Changing an antibody Fv against CutA

The target is the cation tolerance protein CutA from Gammaproteobacteria.

Target sequence: MTKAILILCSCPGQIAAEQLAKTLVDSKYAACVTILPTVTSVYRWNDSIETANESLLLIKTNSKHYQALEDTIKQQHPYAIPEIIALPIEHGLASYLSWIEQCTDL

Starting Fv, with VH and VL each numbered sequentially: VH: QVQLQESGPGLVAPSQSLSITCTVSGFSLTSYGVNWVRQPPGKGLEWLGMIEHKGYTKYNSALKSRLSISKDNSKSQVFLKMNSLHTDDTARYYCARTEDGKIDYWGQGTTLTVSS VL: DIVLTQSPASLSASVGETVTITCRASGNVGTALAWYQQKQGKSPQLLVYYTSLLADGVPSRFSGSGSGTQYSLKINSLQPDDFGSYYCQHYGSRSSTFGGGTKLEIK

Predicted structure:
């Protein structure tokens, strides 16, 4: 296991996603944020299956920053219950993993 | 074309309950959240709460015990309920759409007067 | 909930002047801050969102700025159509809050 994590976070659209991504990188809580501009979310609400278009952030960071990153997202994320899910990065190119560490060294 | 229209009782007695309906058109409640905002006469805007596209709600913490927001996606309607009304609840009540984090469209508002 | 303190509560200015309205937050709100204009007897209208992005159709003489807890709306070259009330708003995961408002009157 590396110290790197990948965090998934949905946003209602591209502008919200870009603003959040810029905040996370500028604060050094993330090394890089990749934005998937359009994803379809399928969910159940009130006994119906509904769909919505959203944007998805793929956030690469050091696990030591998880709580600060979560707090930062909650400060400006428009959803009451934002999707914030961390996955451990088991393997990666060593130079890329070192780059994540350097970018997030506060 | 995006529209929101509030409809409410106009006049209600103290201690009673308020129910206001927001009817929307030109967009789907499955994709956009809706806020409730009020403005007492001659005063500023006060955020009451909202319902998100997935049905989650959030509320102004000072009013949370008296508020309930719900919706019917198939009827394109959002509902505000407020219990235990005071004369201080006299205001113009707006519903407003959230798009990509911002409020982009407002209804015209409906006036509620709380008086005996 | 975050508290937003706007200043000044009211101001008077002449056409052609530049004015600045401030909004101070009780905690860090990041970029999630908007500004609204409300003319007498009308619904509010969005001017600025995410601190500095202009809403569609808003003249470039309006500009927003700020970070952390300090935010500003600047109106260059004030026009007669600009007087009314201005509100800042924070929107975050737990709640949303409006500032107390600033009434802008023309001398």
């Amino acid at each position: 296991m590396t110290k790197a994590i990948l965090i998934l976070c949905s946003c209602p659209g591209q502008i919200a996603a870009e603003q959040l991504a810029k905040t996370l990188v500028d604060s050094k809580y993330a090394a890089c944020v990749t934005i998937l501009p359009t994803v379809t979310s399928v969910y159940r609400w009130n006994d119906s299956i509904e769909t919505a278009n959203e944007s998805l952030l793929l956030i690469k960071t050091n696990s030591k920053h998880y709580q600060a990153l979560e707090d930062t997202i909650k400060q400006q994320h428009p959803y009451a219950i934002p999707e914030i899910i961390a996955l451990p990065i088991e393997h990666g190119l060593a130079s890329y993993l070192s780059w994540i560490e350097q970018c997030t060294d506060l | 074309q995006v529209q929101l229209q509030e409809s409410g009782p106009g006049l209600v007695a103290p201690s009673q309950s308020l129910s206001i309906t927001c009817t929307v058109s030109g967009f789907s409640l499955t994709s956009y959240g809706v806020n409730w905002v009020r403005q007492p006469p001659g005063k500023g805007l006060e955020w009451l709460g909202m319902i998100e596209h997935k049905g989650y709600t959030k509320y102004n913490s000072a009013l949370k015990s008296r508020l309930s927001i719900s919706k019917d996606n198939s009827k394109s309607q959002v509902f505000l309920k407020m219990n235990s009304l005071h004369t201080d609840d006299t205001a113009r009540y707006y519903c407003a759409r959230t798009e990509d984090g911002k409020i982009d469209y407002w209804g015209q508002g409906t006036t509620l007067t709380v008086s005996s | 909930d975050i508290v937003l303190t706007q200043s000044p509560a009211s101001l008077s200015a002449s056409v052609g002047e530049t004015v600045t309205i401030t909004c101070r937050a009780s905690g860090n709100v990041g970029t999630a801050l908007a500004w609204y204009q409300q003319k007498q007897g009308k619904s509010p209208q969005l001017l600025v969102y995410y601190t500095s992005l202009l809403a569609d159709g808003v003249p470039s003489r309006f500009s927003g700025s700020g970070s952390g807890t300090q935010y500003s709306l600047k109106i260059n070259s004030l026009q007669p159509d600009d007087f009314g009330s201005y509100y800042c708003q924070h929107y975050g995961s737990r709640s949303s809050t409006f500032g107390g408002g600033t009434k802008l009157e023309i001398k």

All structures and outcomes here are computed predictions, and none has been measured.

The first round combines VH E52M, VH K54F and VL G92Q. VH E52 lies against target Y79 and A80 and hydrogen bonds to the A80 backbone, VH K54 rests on target Y43 and forms a salt bridge with target E54, and VL G92 grazes target residues 74 to 78. The modelled interface deteriorates sharply, with no reliable placement of the Fv. Losing two polar anchors in CDR-H2 may be responsible, though the changes cannot be separated. The starting design remains the baseline.

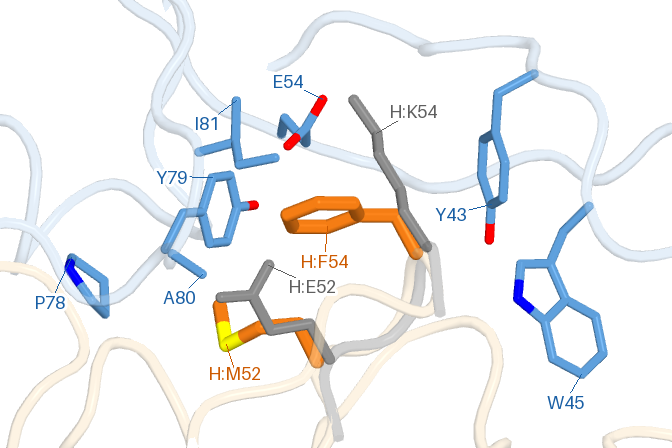
VH K54F and E52M, laid onto the earlier pose, are shown near target Y43, E54, Y79 and A80, with old side chains gray, new ones orange and target residues blue. Only one of the repeated predictions is pictured each time, with dashes for its possible hydrogen bonds; some don't hold up in repeat predictions, and the text doesn't count them.

Next come VH G55P, VL V29N and VL Y50L. The glycine brushes target W45, the valine brushes Q75 and Q76, and the CDR-L2 tyrosine covers I15, A16 and Q19. Again the modelled interface deteriorates badly, and no convincing complex emerges. Leucine may cover that helix poorly, or proline may distort CDR-H2. The baseline stands.

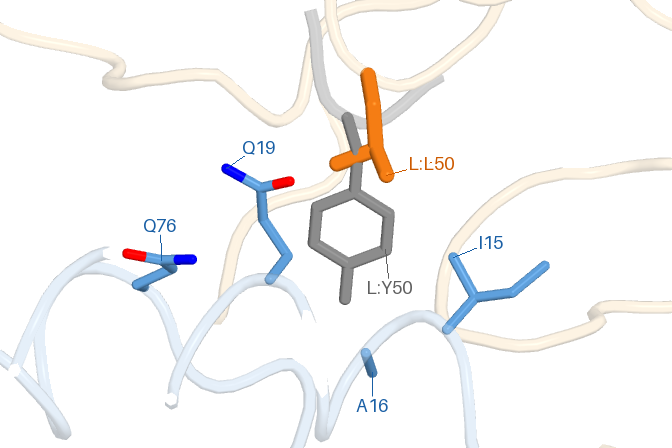
VL Y50L is shown with target I15, A16 and Q19.

Round three is VH D100E alone. This CDR-H3 aspartate sits against target G13, I15 and A16 and hydrogen bonds to the backbone of each. The modelled interface improves. Glutamate keeps the bonds to I15 and A16 and extends the packing to P12. A target helix begins here, and the free amides of a first helical turn are natural partners for a carboxylate. The extra methylene probably lets it cap the helix while covering more surface. This becomes the baseline.

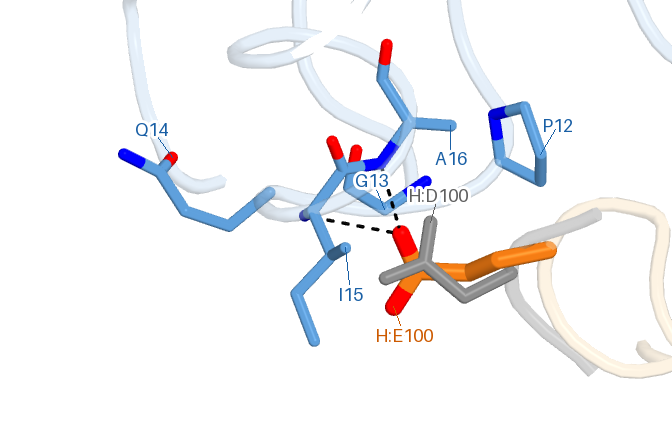
VH D100E is shown with target residues P12 through A16.

Round four tries VH Y56L, VL V29A and VL G92D. The tyrosine leans on target I81, while the valine and glycine skim the region around target Q75. The modelled interface is essentially unchanged. Leucine still reaches I81, suggesting that a ring is dispensable there. The aspartate packs against Q75, and VL S93 trades bonds to target Y79 and A80 for one to K74. None of the changes is kept.

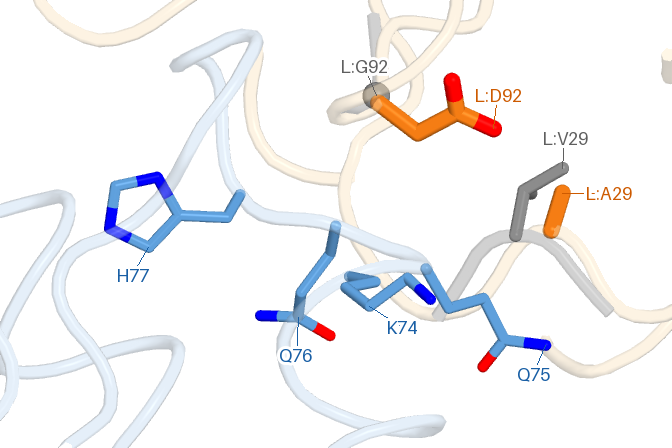
VL G92D and V29A are shown beside target K74 through H77.

VH E100M then replaces the glutamate that packs along target P12, G13, I15 and A16 and bonds to the helix backbone. The modelled interface deteriorates. Methionine touches the same four residues but loses the hydrogen bonds, and VH T30 and H53 give up contacts with target Y43. Packing alone seems insufficient at the helix tip, so the glutamate stays.

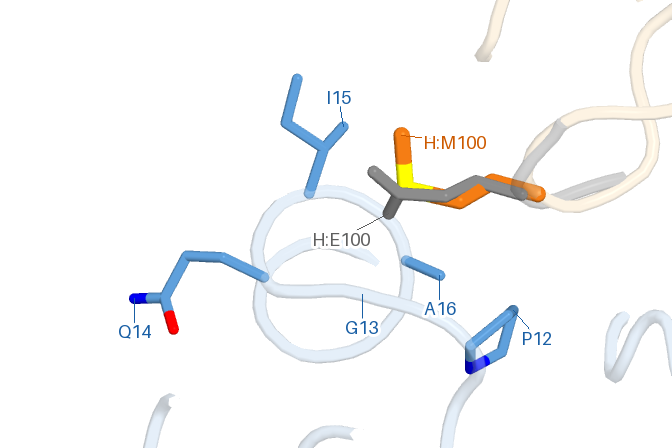
VH E100M is shown against target P12, G13, I15 and A16.

Round six brings VH E52D, VH H53L and VL Y91F. The glutamate still contacts target Y79 and A80, the histidine packs against Y43 and Y79 with a main-chain bond to Y43, and the CDR-L3 tyrosine only grazes Q76. Together they improve the modelled interface. Aspartate preserves the bond to A80, leucine keeps the Y43 bond and the Y79 packing, and phenylalanine stays peripheral. VL S93 gains contacts with target K74 and P82, but VH T30 loses its hold on Y43 and E50. The contacts do not clearly explain the gain. All three changes enter the baseline.

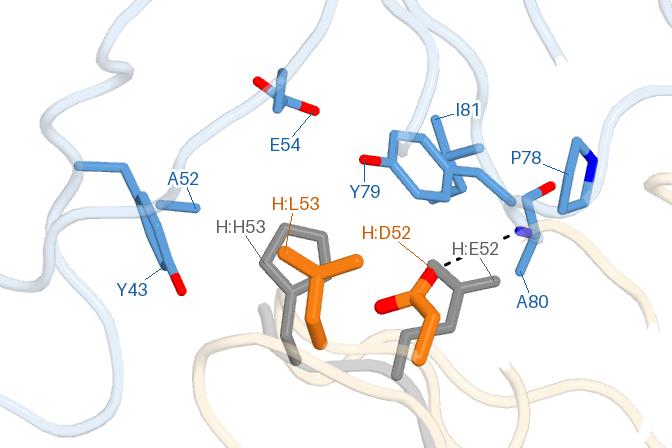
VH H53L and E52D are shown with target Y43, Y79 and A80.

The seventh round pairs VL Y50Q with VH T30S and VL F91L. Only the tyrosine has substantial contacts, on target I15, A16 and Q19; the other two sit at the margins. A large deterioration of the modelled interface follows, leaving the binding pose uncertain. Removing the ring from the helix is a plausible cause, though it is not tested alone. The variant is dropped.

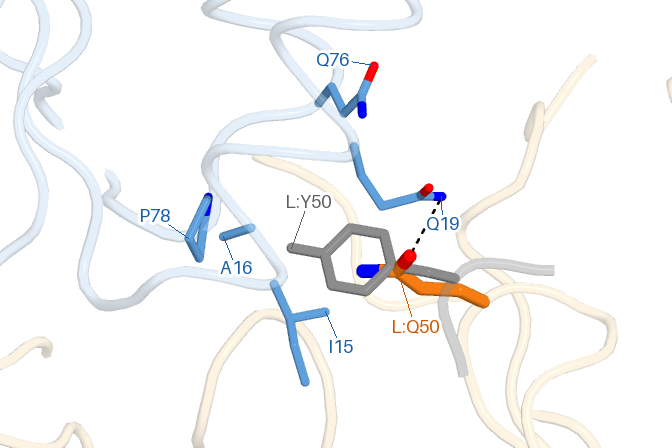
VL Y50Q is shown near target I15, A16 and Q19.

In round eight, VH T30Y, VH T57V and VL G30A alter residues that lightly touch the target near Y43 and E50, at A80 and at Q76, respectively. The modelled interface deteriorates markedly. The tyrosine packs on target E50 and the alanine backbone bonds to Q76, but VH L53 loses its bond to Y43 and VL T31 loses bonds to Q19 and Q76. Added bulk at the rim may push established contacts apart. The baseline holds.

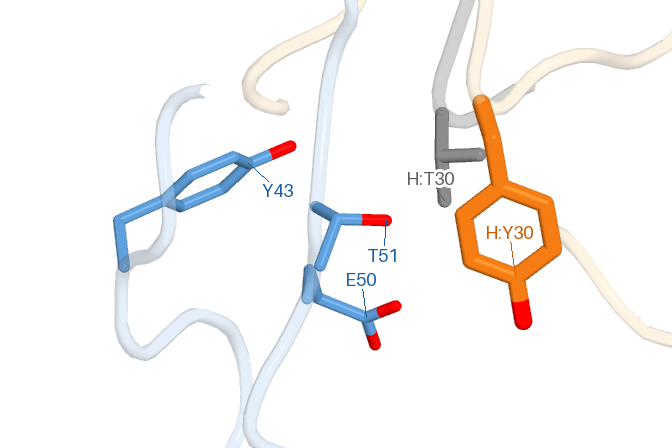
VH T30Y is shown beside target Y43, E50 and T51.

VH D52W, VL Y50F and VL G92Q make up round nine. The aspartate bonds to the target A80 backbone, the tyrosine covers I15, A16 and Q19, and the glycine lies loosely along K74 to H77. The modelled interface deteriorates so far that no pose can be trusted. Phenylalanine retains the ring, so the bulky tryptophan or the glutamine may be the trouble, although the missing hydroxyl could also matter. Nothing carries forward.

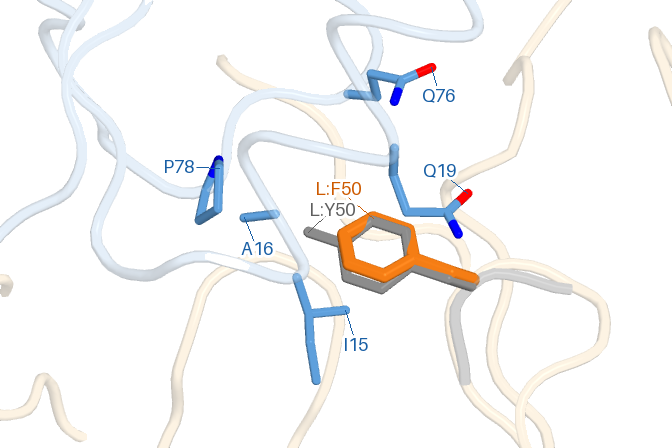
VL Y50F, laid onto the earlier pose, is shown with target I15, A16 and Q19.

Round ten changes VH T98A, VH E99D and VL R94E. Neither CDR-H3 residue has a persistent target contact, while the CDR-L3 arginine sits close to the like charge of target K74. Here the modelled interface improves. The new glutamate packs against K74 and forms a salt bridge with it. Turning repulsion into attraction is the likeliest explanation, though the VH changes could help indirectly by shaping their loop. The baseline takes all three.

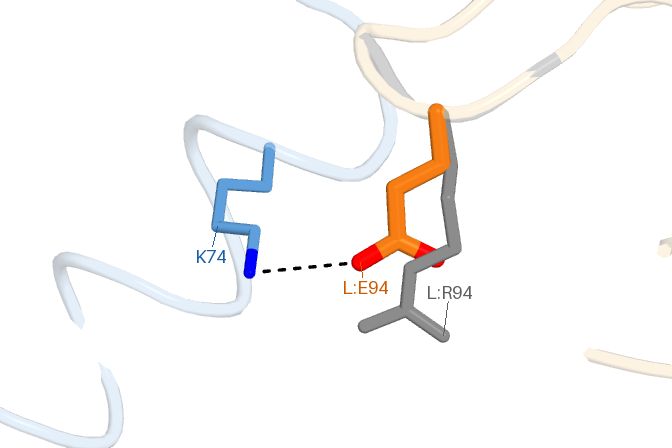
VL R94E is shown with target K74.

The next set is VH K54Y, K58L and E100F. VH K54 contacts target Y43 and E54, and VH K58 packs on A80 and bonds to the P78 backbone. VH E100 now bonds to the backbone of target Q14, I15 and A16. The result is a severe deterioration of the modelled interface. Tyrosine adds contacts with target Y79 and W45 but leaves only a hydrogen bond in place of the salt bridge. Leucine loses the P78 bond, and phenylalanine packs only on P12. The added contacts apparently cannot repay the loss of three charged anchors, and the baseline is retained.

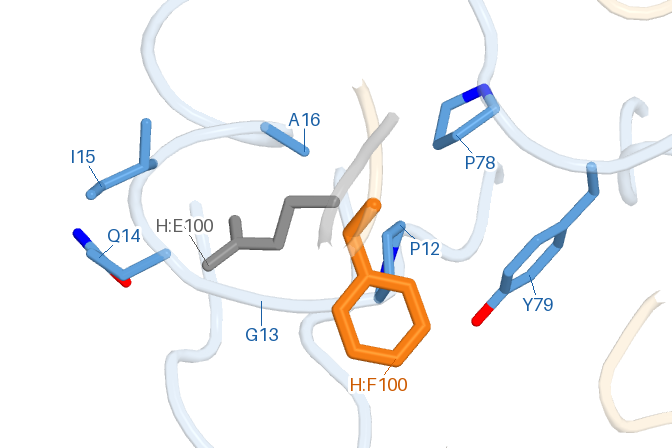
VH E100F is shown with target P12 through A16, P78 and Y79.

Round twelve makes the single change VH E100Y, at the glutamate capping target Q14 to A16. The modelled interface deteriorates steeply. Tyrosine packs on P12 and G13 but makes none of the helix bonds, and both VH K58 and VL T31 lose a hydrogen bond. The ring probably fits poorly, and its hydroxyl does not stand in for a carboxylate. Glutamate is kept.

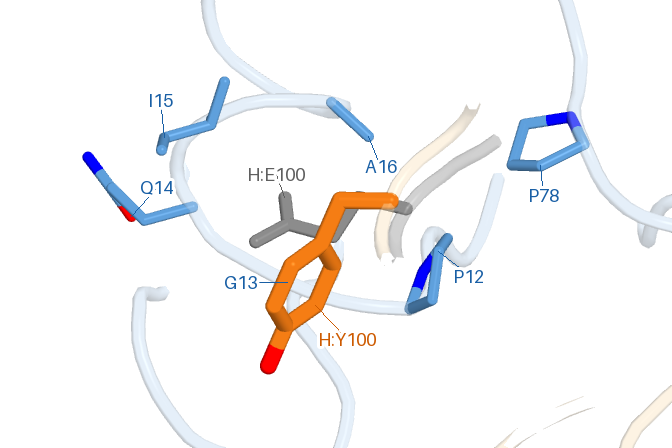
VH E100Y is shown beside target P12 through A16.

Round thirteen combines VH L53H, VH E100D and VL S93A. The leucine contacts target Y43 and Y79, the glutamate caps the helix, and the serine bonds to the backbone of K74 and H77 while touching P82. The modelled interface again deteriorates greatly. Histidine regains packing on Y43, but aspartate gives up packing on P12 and A16, and alanine keeps only the main-chain bonds, losing the hydroxyl bond to K74. VH K58 also releases target P78. Several small losses may be adding up, and the variant is set aside.

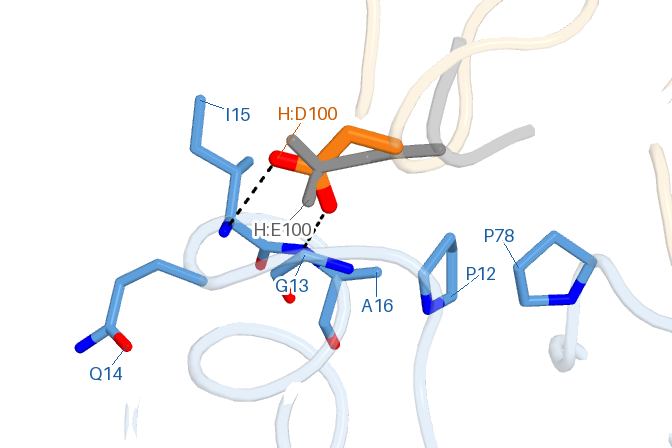
VH E100D is shown with target P12 through A16 and P78.

VH E100D is then tried by itself, shortening the side chain that spans target P12 to A16. The modelled interface deteriorates, though less than in the previous round, which suggests that one or both accompanying changes carried a cost. Aspartate still makes three backbone bonds but packs only on G13 and I15. As in round three, reach appears to matter alongside charge, and the baseline keeps glutamate.

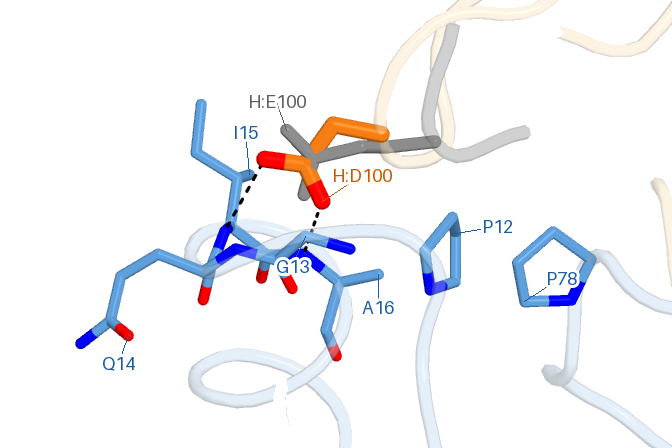
VH E100D is shown at target G13, I15 and A16.

Round fifteen tests VL N28T, A32T and F91N. The alanine rests against target Q76, and the other two make glancing contacts around Q75. With these changes the modelled interface deteriorates. Their own contacts hardly differ, but VL T31 loses its main-chain bond to Q76 and VH K58 its bond to P78. A small shift in the loops is possible, though the cause is unclear. The baseline is unaltered.

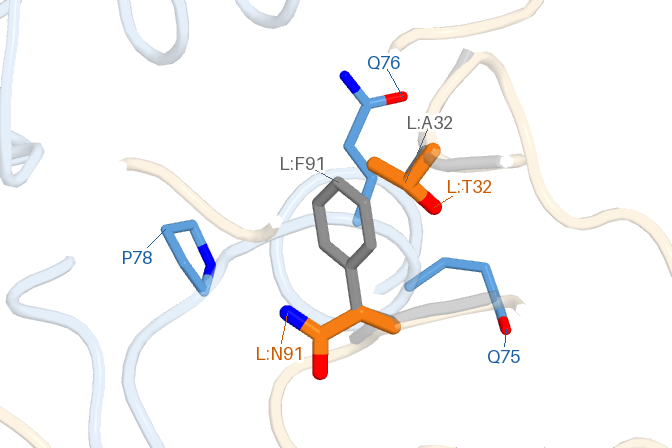
VL A32T and F91N are shown with target Q75, Q76 and P78.

Round sixteen applies VH E100F, VH G101L and VL V29T, replacing the helix-capping glutamate, a glycine that skims target P78 and a valine near Q75 and Q76. The modelled interface deteriorates drastically, with no dependable pose. This fits the earlier results with rings at VH 100, and leucine next door may add crowding. These changes are discarded.

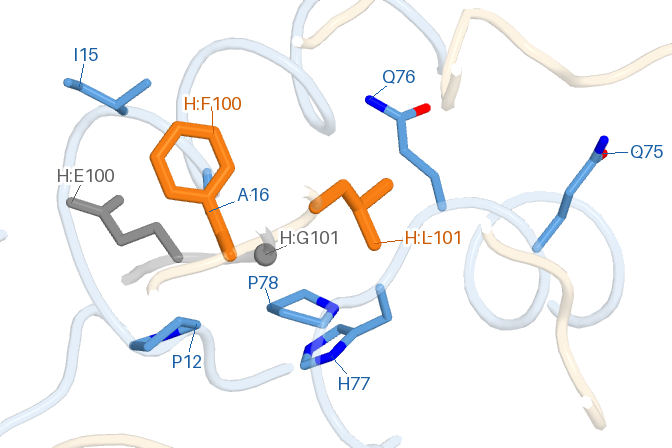
VH E100F and G101L are shown near target P12, I15, A16 and P78.

Round seventeen joins VH L53G with VL F91H and E94M. The leucine packs on target Y79 and bonds to Y43, the phenylalanine brushes Q75 and Q76, and the glutamate pairs with K74. The modelled interface deteriorates. Glycine keeps the main-chain bond but loses the Y79 packing, and neighbouring VH K54 and K58 shed contacts. Methionine packs on target K74 and Q75 and gains a main-chain bond, but cannot form the salt bridge. Either site could account for the decline, and the baseline stays.

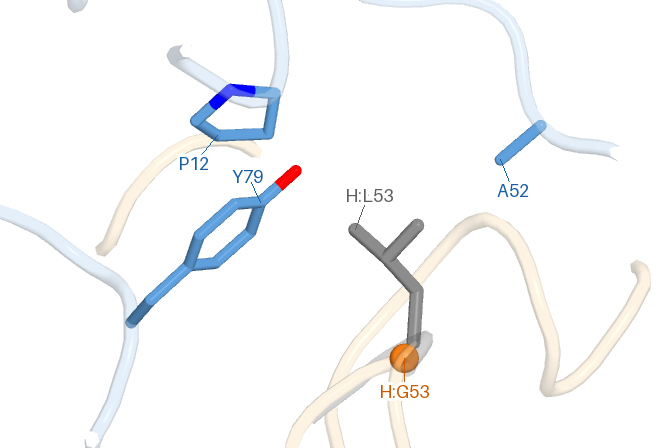
VH L53G is shown with target P12, A52 and Y79.

The best design is therefore the baseline from round ten, carrying VH E52D, H53L, T98A, E99D and D100E with VL Y91F and R94E. Its modelled interface is greatly improved over the start and is predicted with confidence.

Final sequence: VH: QVQLQESGPGLVAPSQSLSITCTVSGFSLTSYGVNWVRQPPGKGLEWLGMIDLKGYTKYNSALKSRLSISKDNSKSQVFLKMNSLHTDDTARYYCARADEGKIDYWGQGTTLTVSS VL: DIVLTQSPASLSASVGETVTITCRASGNVGTALAWYQQKQGKSPQLLVYYTSLLADGVPSRFSGSGSGTQYSLKINSLQPDDFGSYYCQHFGSESSTFGGGTKLEIK

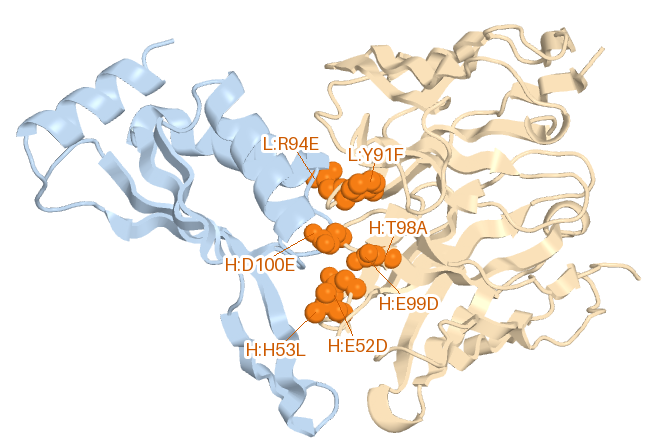
The final complex is shown with the target pale blue, the binder pale orange and side chains that differ from the start as orange spheres.

For this target, the predictions most clearly favor glutamate at VH 100, long enough to pack on target P12 while capping the helix at Q14 to A16. Aspartate and methionine do less well, and aromatics much less well. With evidence only from combined changes, they also favor an acid at VL 94 opposite target K74, aspartate at VH 52 for the A80 backbone, leucine at VH 53 against Y79, and lysines at VH 54 and 58 for target E54 and the P78 backbone.

The favored design also keeps VL Y50 over target I15, A16 and Q19, VL T31 bonded to Q19 and Q76, and VL S93 along the K74 and H77 backbone. Against target I81, either tyrosine or leucine at VH 56 appears acceptable. The predictions argue against a positive charge facing K74, against trading charged anchors for hydrophobic bulk, and, more tentatively, against enlarging residues at the rim.